Changing a minibinder against an Acinetobacter GGDEF domain

The binder covers a largely hydrophobic surface of the target, made up of a β-strand and the helices around it. The target is a GGDEF domain-containing protein from Acinetobacter, and the binder is a 69-residue miniprotein that lays its first strand alongside the target's strand. All structures and binding effects here are computed, not measured.

Target sequence: LKGDQMIQETVQIIKRTVRSNDLVSRLGGDEFGILNIETNLENTQKLANRISESLKQAGINAAIGVAARQPGTDLQQTVVEADKQMYRHKRQIKDMSQ

Starting binder: MLTRKEVREKVVKRLKELEKKYGKKKFNKKLALKFIWFLDSPWLLVLILYEIDGEKFMEPYWFRVKDDQ

Computed backbone of the complex, before any changes:
Amino acid sequence: LKGDQMIQETVQIIKRTVRSNDLVSRLGGDEFGILNIETNLENTQKLANRISESLKQAGINAAIGVAARQPGTDLQQTVVEADKQMYRHKRQIKDMSQ
Amino acid sequence: MLTRKEVREKVVKRLKELEKKYGKKKFNKKLALKFIWFLDSPWLLVLILYEIDGEKFMEPYWFRVKDDQ
Repeated sequence: LKGDQMIQETVQIIKRTVRSNDLVSRLGGDEFGILNIETNLENTQKLANRISESLKQAGINAAIGVAARQPGTDLQQTVVEADKQMYRHKRQIKDMSQ
Repeated sequence: MLTRKEVREKVVKRLKELEKKYGKKKFNKKLALKFIWFLDSPWLLVLILYEIDGEKFMEPYWFRVKDDQ
């Protein structure tokens, strides 16, 4: 179905975008983790943005929220902020396309 | 399907596991989250991005979520 196809396409985009020599599974069981060989968080942010751009070029729209942990904040606050930014973007896109 | 609150709770649980594994000081230095909702679908991708001793990690998690308006 469309949702499953989008996930498969996203995985392929991630694999093509990550340089080929650094795909490593770090999750137990049947999940895969990806090590980003670019050595800082800014480069992983660039990867995430490249994924978003590639999805848009493939005609797949997505709402995106990003949050980095700040000194003095707890983990829950960081998760809430990323979710909130993503959902705000989702509402903006939906409202504009009416 | 999960609510957005249930997704947040699962992600927090995973973050706490990582914090316990690596220690608060190391894990809290460089951590970022990216939530990606694929429009016109129930699919939400959450990326946990973190760095331990110069080594970078990304953990992708897929969820099916309800649109809670």

Each mutant is made from the running best and compared with it, beginning with the starting binder. Changed residues always belong to the binder, and the residues they touch belong to the target.

1. Tyrosine goes in place of Phe35, asparagine in place of Leu45 and tyrosine in place of Phe57. Phe35 pairs its backbone with Gly65 and rests against Val79, Ala82, Asp83 and Met86; Leu45 grazes Thr10, and Phe57 grazes Ile34 and Leu35. Is predicted binding better, or not? Result: Not better; about the same, so the running best stays. Tyr35 keeps all but the Val79 contact, while Asn45 and Tyr57 make no lasting contact. Keeping an aromatic ring probably preserves the fit at position 35.

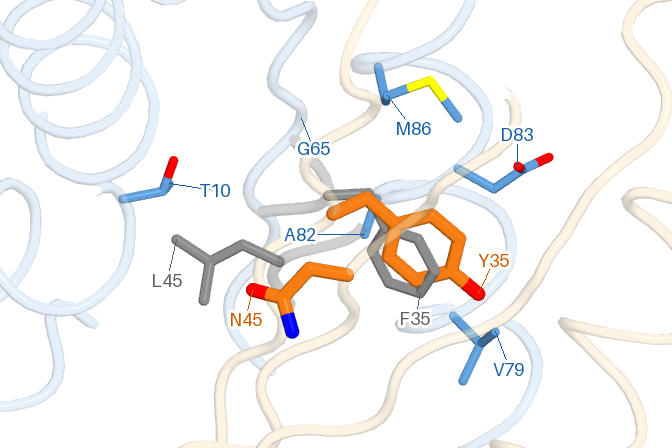
Tyrosine in place of Phe35 and asparagine in place of Leu45 near target Thr10, Ala82 and Met86, with old side chains gray, new ones orange and target residues blue. Each close-up shows one of several predicted models, with close polar atoms joined by dashes; the text follows the consensus of the predictions, so the two can differ.

2. This mutant has lysine in place of Arg4, tyrosine in place of Leu33 and lysine in place of Phe38. Arg4 forms a salt bridge with Asp83; Leu33 pairs with Ala67 and touches Thr78 and Val79; Phe38 nestles among Met6, Ile7, Thr10, Leu55 and Ala62. Is a gain in affinity predicted? Result: No, predicted affinity drops sharply, and no reliable complex emerges. Burying lysine's charge in Phe38's greasy pocket is a plausible cause, as is crowding by Tyr33.

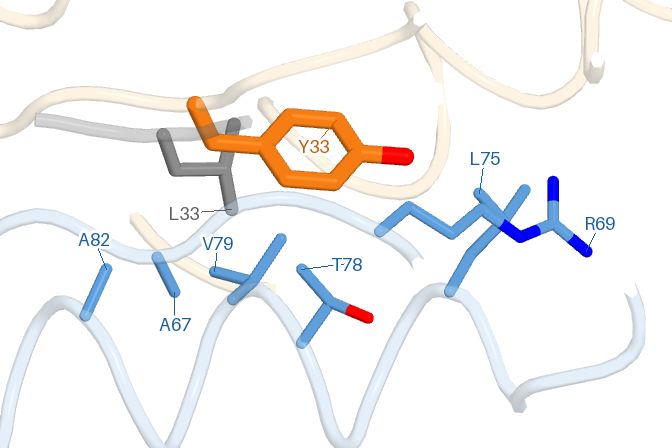
Tyrosine in place of Leu33, near target Ala67, Thr78 and Val79.

3. Here tryptophan is in place of Glu19, phenylalanine in place of Leu31 and glycine in place of Phe35. Glu19 touches Leu75, Leu31 pairs with Arg69, and Phe35 covers Ala82 and Met86. What does this do to modelled binding? Result: It weakens it greatly. The binder moves, Phe31 and Gly35 lose hold of the target, and Trp19 only brushes Arg69. Glycine removes the ring and favors strands poorly, which may explain the lost pairing.

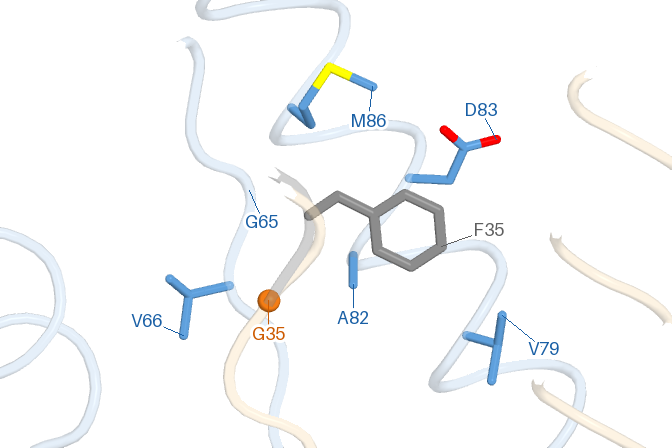
Glycine in place of Phe35, near target Gly65, Ala82 and Met86.

4. Tyrosine is put in place of Lys16, alanine in place of Glu51 and lysine in place of Glu59. Lys16 skims Leu75, Glu51 skims Thr39, Asn40 and Leu41, and Glu59 has no regular partner. Is predicted binding diminished? Result: Yes, severely, and the binder's position becomes uncertain. Such light contacts do not explain the loss; the binder's own fold may be affected.

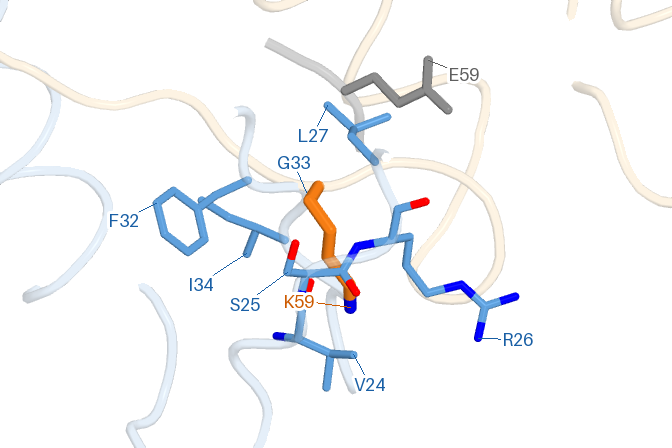
Lysine in place of Glu59, overlaid on the earlier complex near target Val24, Arg26 and Phe32.

5. The changes are alanine in place of Glu51, asparagine in place of Gly54 and tyrosine in place of Lys56. Glu51 lies lightly by Thr39 to Leu41, Gly54 sits in a loop clear of the target, and Lys56 touches Glu38, Thr39 and Asn40. Is binding predicted to be better, or not? Result: Not. It is much worse, with no dependable placement. Alanine at 51 is shared with the previous mutant, making it a suspect, though neither tests it alone.

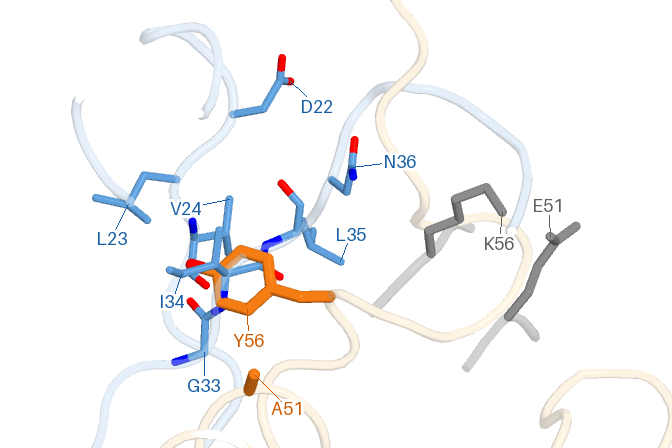
Tyrosine in place of Lys56 and alanine in place of Glu51, overlaid on the earlier complex near target Ile34, Leu35 and Asn36.

6. This mutant carries asparagine in place of Arg4, leucine in place of Glu19 and tyrosine in place of Ile36. Arg4 meets Asp83 and Tyr87, Glu19 meets Leu75, and Ile36 leans on Ile64. Does computed affinity gain? Result: No, it falls steeply, and the complex cannot be modelled convincingly. Asparagine cannot form Arg4's salt bridge, and tyrosine may be too large beside target Ile64.

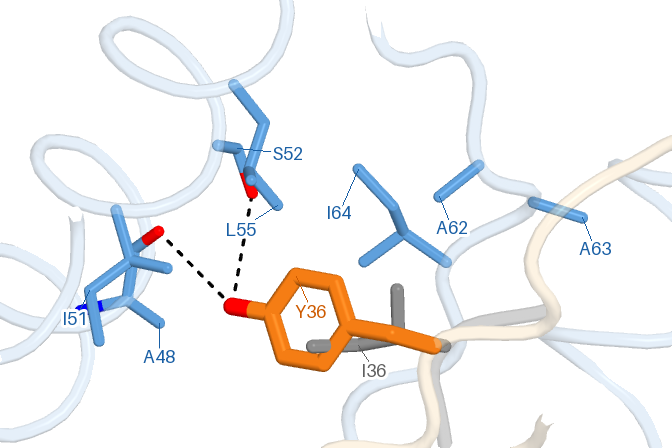
Tyrosine in place of Ile36, near target Ile51, Leu55 and Ile64.

7. Asparagine goes in place of Ser41, serine in place of Glu51 and proline in place of Asp68. The old residues only brush the target: Ser41 at Gly3 and Met6, Glu51 at Thr39 to Leu41, and Asp68 at Tyr87. What happens to predicted binding? Result: It weakens drastically, leaving no trustworthy arrangement. The contacts offer little explanation, although Glu51 is again among the residues replaced.

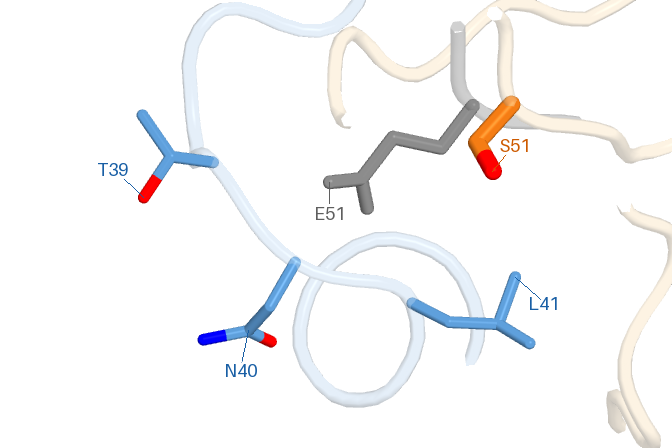
Serine in place of Glu51, overlaid on the earlier complex near target Thr39, Asn40 and Leu41.

8. Here threonine is in place of Val12, arginine in place of Glu55 and glutamate in place of Phe57. Val12, on the first helix, touches Gln76 and Val79; Glu55 has no partner, and Phe57 skims Ile34 and Leu35. Is modelled binding diminished? Result: No, it is about level, and the running best stays. Thr12 keeps Gln76 but loses Val79, and neither Arg55 nor Glu57 engages the target. Threonine's valine-like shape probably makes it a mild change.

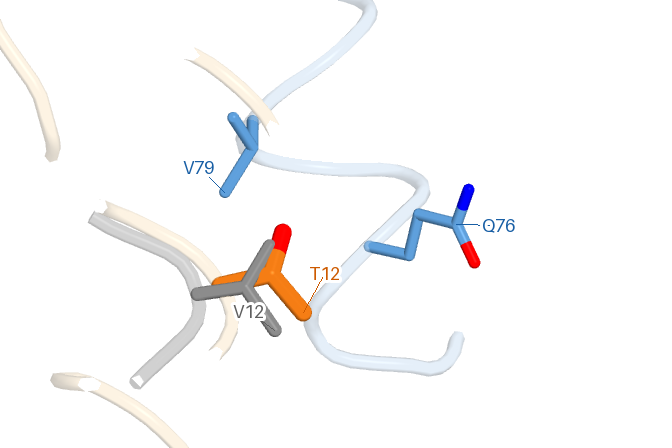
Threonine in place of Val12, near target Gln76 and Val79.

9. The mutant has tyrosine in place of Glu51, aspartate in place of Lys56 and isoleucine in place of Trp62. Glu51 grazes the stretch around Asn40, Lys56 lies against Glu38 to Asn40, and Trp62 covers Ile7. Is predicted binding better, or not? Result: Not. It is far poorer, and no clear binding mode appears. Asp56 could repel target Glu38, and isoleucine offers less surface than tryptophan, but losing Glu51 may also matter.

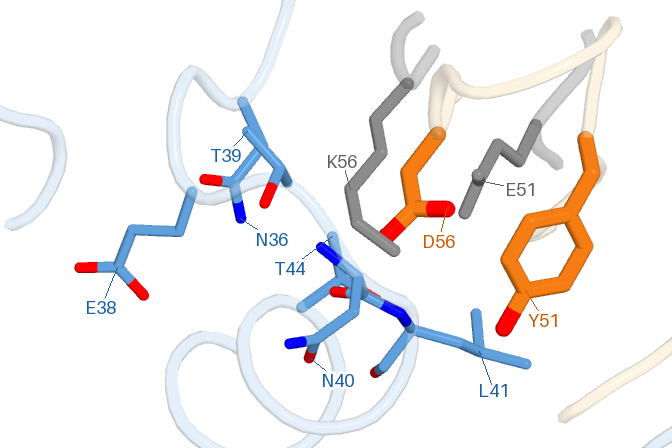
Aspartate in place of Lys56 and tyrosine in place of Glu51, overlaid on the earlier complex near target Glu38, Thr39 and Asn40.

10. Glutamate is put in place of Leu15, aspartate in place of Glu51 and tyrosine in place of Phe57. Leu15 rests on Leu75, while Glu51 and Phe57 lightly touch the regions around Asn40 and Leu35. Is this a predicted gain in affinity? Result: No, predicted affinity is plainly reduced. Glu15 still reaches Leu75, Asp51 makes no lasting contact, and Tyr57 brushes Asn36; binder Glu19 also loses target Leu75. A carboxylate is probably a poor neighbor for that leucine. This loss is milder than with the other replacements of Glu51, perhaps because aspartate keeps the charge.

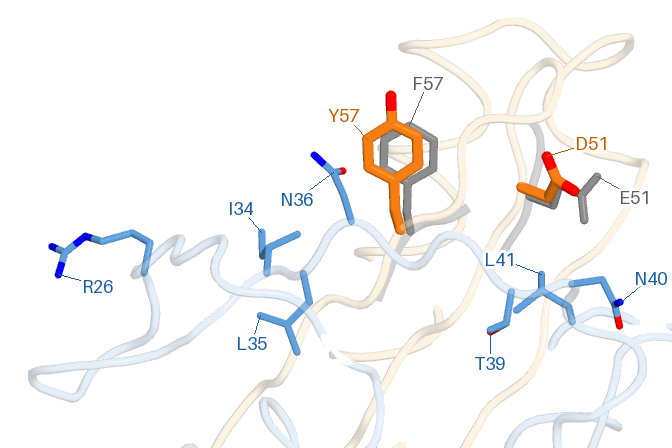
Tyrosine in place of Phe57 and aspartate in place of Glu51, near target Leu35, Asn36 and Asn40.

11. The changes are tyrosine in place of Arg8, glutamate in place of Trp37 and valine in place of Met58. Arg8 touches Val79 and Val80 and forms a salt bridge with Asp83; Trp37 pairs with Ala63 and covers Met86 and Lys90; Met58 skims Ile14 and Gly33. What do they do to computed binding? Result: They weaken it greatly. Tyr8 hydrogen-bonds to Asp83, Glu37 gains a salt bridge to Lys90, and Val58 meets Leu41 and Leu47. These contacts do not explain the drop, though binder Asp67 gives up its own bridge to Lys90.

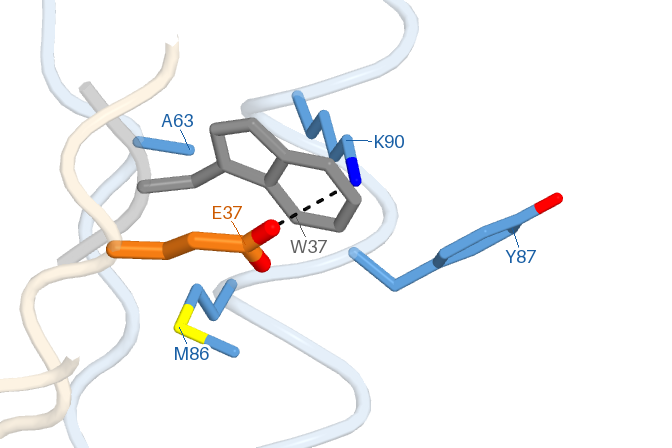
Glutamate in place of Trp37, near target Ala63, Met86 and Lys90.

12. This mutant has leucine in place of Arg4, histidine in place of Gly54 and arginine in place of Glu59. Only Arg4 has regular partners, Asp83 and Tyr87. Is predicted binding diminished? Result: Yes, heavily, with no credible complex. Every replacement of Arg4, even lysine, has accompanied a large loss, suggesting that arginine's reach and hydrogen bonding matter. Changes at 54 and 59 have also appeared in poor mutants, so the cause remains open.

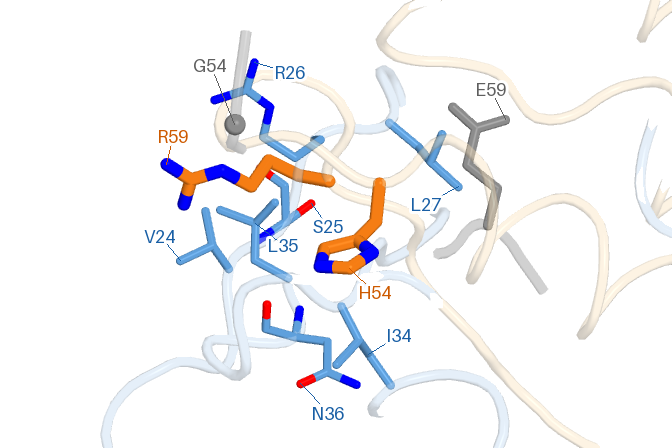
Arginine in place of Glu59 and histidine in place of Gly54, overlaid on the earlier complex near target Arg26, Ile34 and Asn36.

13. Asparagine goes in place of Leu33, methionine in place of Phe35 and methionine in place of Leu49. Leu33 and Phe35 both reach from the pairing strand to the helix carrying Val79, and Leu49 touches Thr44. Is modelled binding better, or not? Result: Not. It is much worse, and the binder finds no definite seat. Polar asparagine and flexible methionine probably fit this hydrophobic face less well than leucine and a ring.

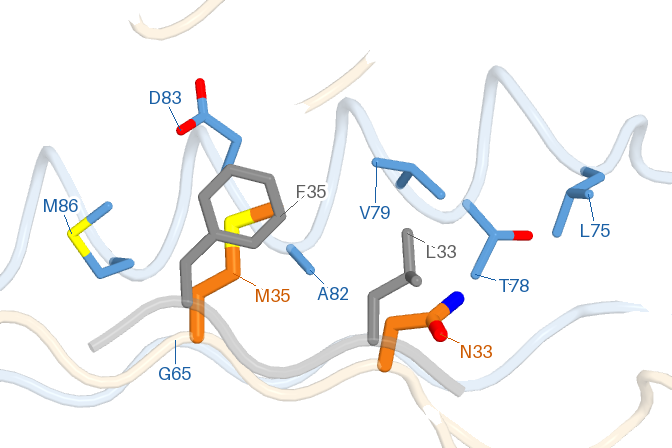
Methionine in place of Phe35 and asparagine in place of Leu33, near target Thr78, Val79, Ala82 and Met86.

14. Here proline is in place of Arg8, glycine in place of Asn28 and arginine in place of Trp37. Arg8 bridges to Asp83, Asn28 hydrogen-bonds to Arg69, and Trp37 covers Met86 and Lys90. Is a gain in affinity predicted? Result: Yes, predicted affinity improves, and this mutant becomes the running best, with all three changes carried forward. Pro8 touches Asp83 without a salt bridge, and Gly28 bonds to Arg69 through its backbone. Arg37 keeps Ala63 and Met86 but brings a like charge near Lys90. The gain is hard to read from these contacts; it may reflect a small reseating, since binder Phe27 now reaches target Leu75 and binder Asp68 lies against target Tyr87.

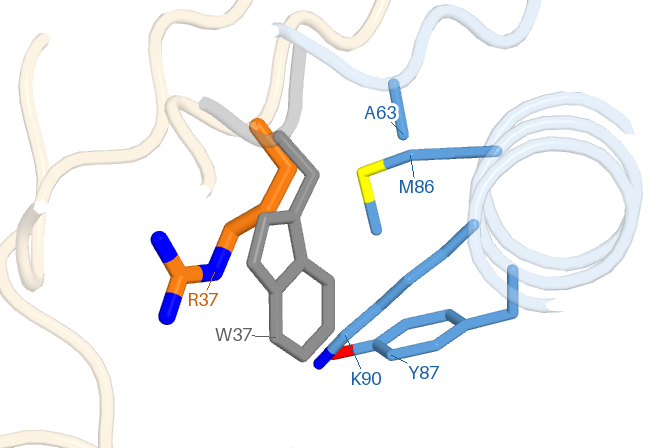
Arginine in place of Trp37, near target Ala63, Met86 and Lys90.

15. The mutant carries alanine in place of Ser41, tyrosine in place of Trp43 and valine in place of Lys56. Ser41 grazes Gly3 and Met6, and Trp43 touches Gly3 and Ile7. In the running best, Lys56 pairs with Leu41 and lies along Glu42 to Thr44. What happens to predicted binding? Result: Nothing notable; it holds steady, and the changes are not kept. The binder shifts, with Ala41 on Met6, Tyr43 retaining tryptophan's partners, and Val56 on Leu35 and Ile37. New hydrophobic contacts may offset those lost.

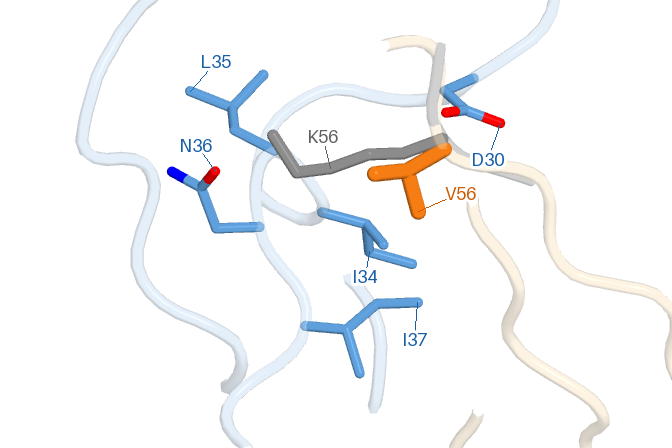
Valine in place of Lys56 near target Leu35 and Ile37, with the old binder overlaid on the new complex.

16. Lysine is put in place of Leu2, lysine in place of Tyr50 and tryptophan in place of Lys56. Leu2 touches Glu31, Tyr50 hydrogen-bonds to Glu38, and Lys56 pairs with Leu41. Is computed binding diminished? Result: No, it is essentially unchanged, and the running best stays. The binder settles differently: neither new lysine holds the target, while Trp56 pairs with Ile37 and also touches Thr39. In this background, position 56 seems to accept quite different side chains.

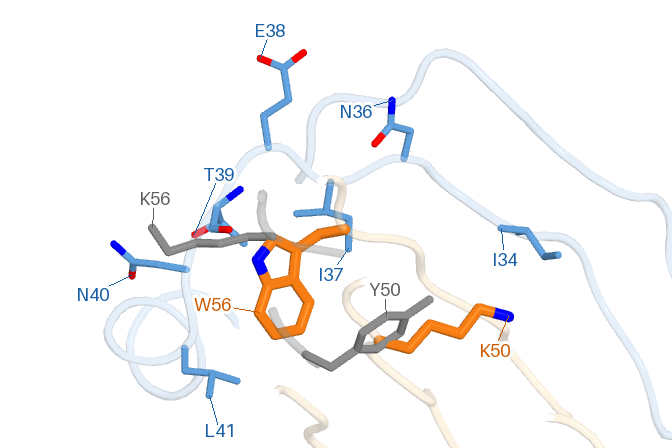
Tryptophan in place of Lys56 and lysine in place of Tyr50, near target Ile37, Glu38 and Thr39.

17. The changes are methionine in place of Leu18, aspartate in place of Leu33 and glutamine in place of Asp68. Leu18 brushes Glu38, Leu33 sits against Thr78 and Val79, and Asp68 touches Tyr87 and forms a salt bridge with Lys90. Is predicted binding better, or not? Result: Not. It is far weaker, with no reliable docking. A buried charge at 33 is the likeliest cause, consistent with the large losses that accompany tyrosine and asparagine there.

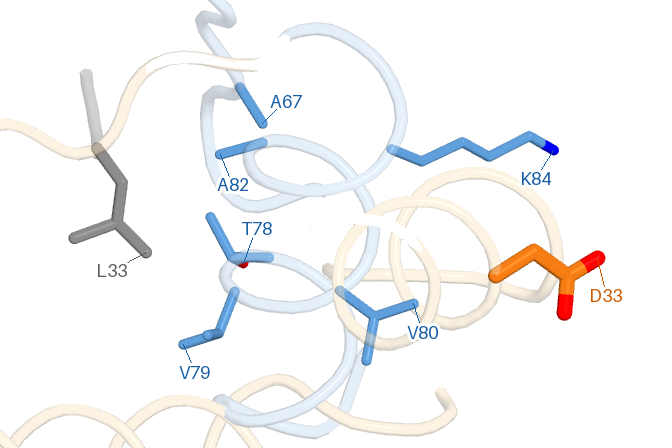
Aspartate in place of Leu33, overlaid on the earlier complex near target Ala67, Thr78 and Val79.

18. This mutant has tyrosine in place of Trp62, glutamate in place of Arg64 and methionine in place of Asp68. Trp62 covers Ile7 and Thr10, Arg64 skims Gly29 and Asp30, and Asp68 bridges to Lys90. Does modelled affinity gain? Result: No, it stays about the same, and the changes are dropped. The binder moves; Tyr62 keeps Ile7, Glu64 has no partner, and Met68 only grazes Tyr87 and Lys90. The salt bridge from Asp68 appears dispensable, which adds to the suspicion on Asp33 in the previous mutant.

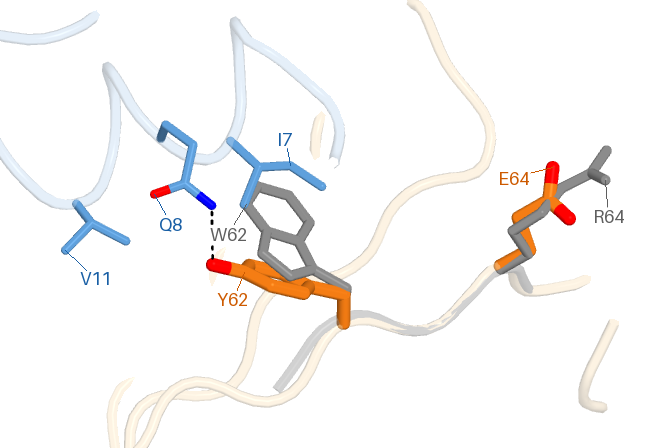
Tyrosine in place of Trp62 and glutamate in place of Arg64 near target Ile7, Gln8 and Val11, with the old binder overlaid on the new complex.

19. Asparagine goes in place of Gly28, isoleucine in place of Lys34 and tryptophan in place of Arg37, returning positions 28 and 37 to their starting residues. Gly28 bonds to Arg69, and Arg37 lies on Met86 near Lys90. Lys34 touches Ile64 and Val66 and hydrogen-bonds to Ala48, Asn49 and Ser52. What does this do to predicted binding? Result: It strengthens it, and the mutant becomes the running best. The binder shifts, and Ile34 tucks against Thr44, Leu47, Ala48 and Val66. Asn28 bonds to Arg69, and Trp37 spans Met86, Tyr87 and Lys90. Isoleucine suits both a strand and a hydrophobic pocket, and tryptophan removes the like-charge pairing, so either could contribute.

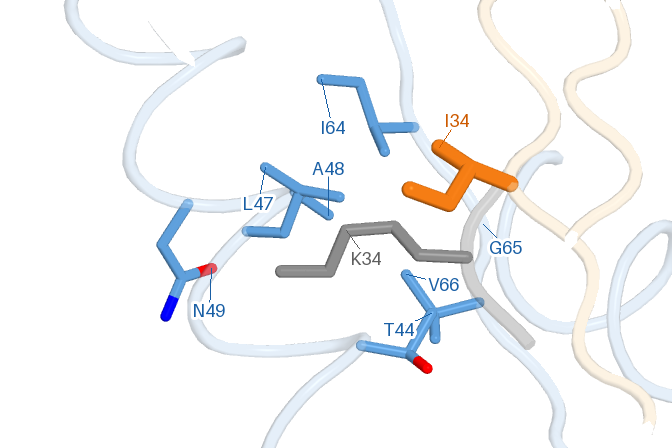
Isoleucine in place of Lys34, near target Thr44, Leu47, Ala48 and Val66.

Mutant 19 is the best design overall, with predicted binding far better than at the start and a confidently modelled interface. Its net changes are proline in place of Arg8 and isoleucine in place of Lys34, neither tested alone.

Final binder: MLTRKEVPEKVVKRLKELEKKYGKKKFNKKLALIFIWFLDSPWLLVLILYEIDGEKFMEPYWFRVKDDQ

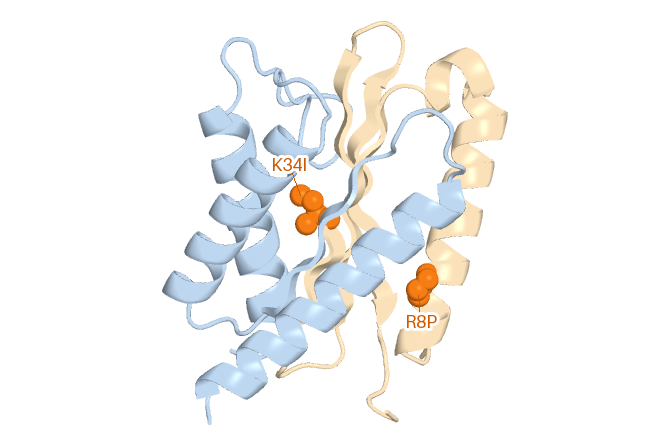
The whole final complex, with the target pale blue, the binder pale orange and the side chains that differ from the start as orange spheres.

The predictions favor a binder whose residues 31 to 39 pair, backbone to backbone, with target Arg69, Ala67, Gly65, Ala63 and Asn61, with hydrophobic side chains on both faces. On one face, they favor leucine at binder position 33 against target Thr78 and Val79, phenylalanine or tyrosine at 35 over Ala82 and Met86, and tryptophan at 37, although arginine is tolerated. On the other, they favor isoleucine at 34 beside target Leu47 and Val66, with Ile36 and Phe38 retained against Ile64 and the Met6 and Leu55 pocket.

Around this strand, the predictions favor keeping binder Arg4 for target Asp83, binder Leu15 for target Leu75, and aromatic residues at 43 and 62 for target Ile7. Binder Glu51 also seems worth keeping, for reasons its contacts do not reveal. They disfavor polar or bulky residues at 33, loss of the ring at 35, and charge at 38, and an added salt bridge does not guarantee a predicted gain. Because every mutant combines changes, each of these preferences is an inference.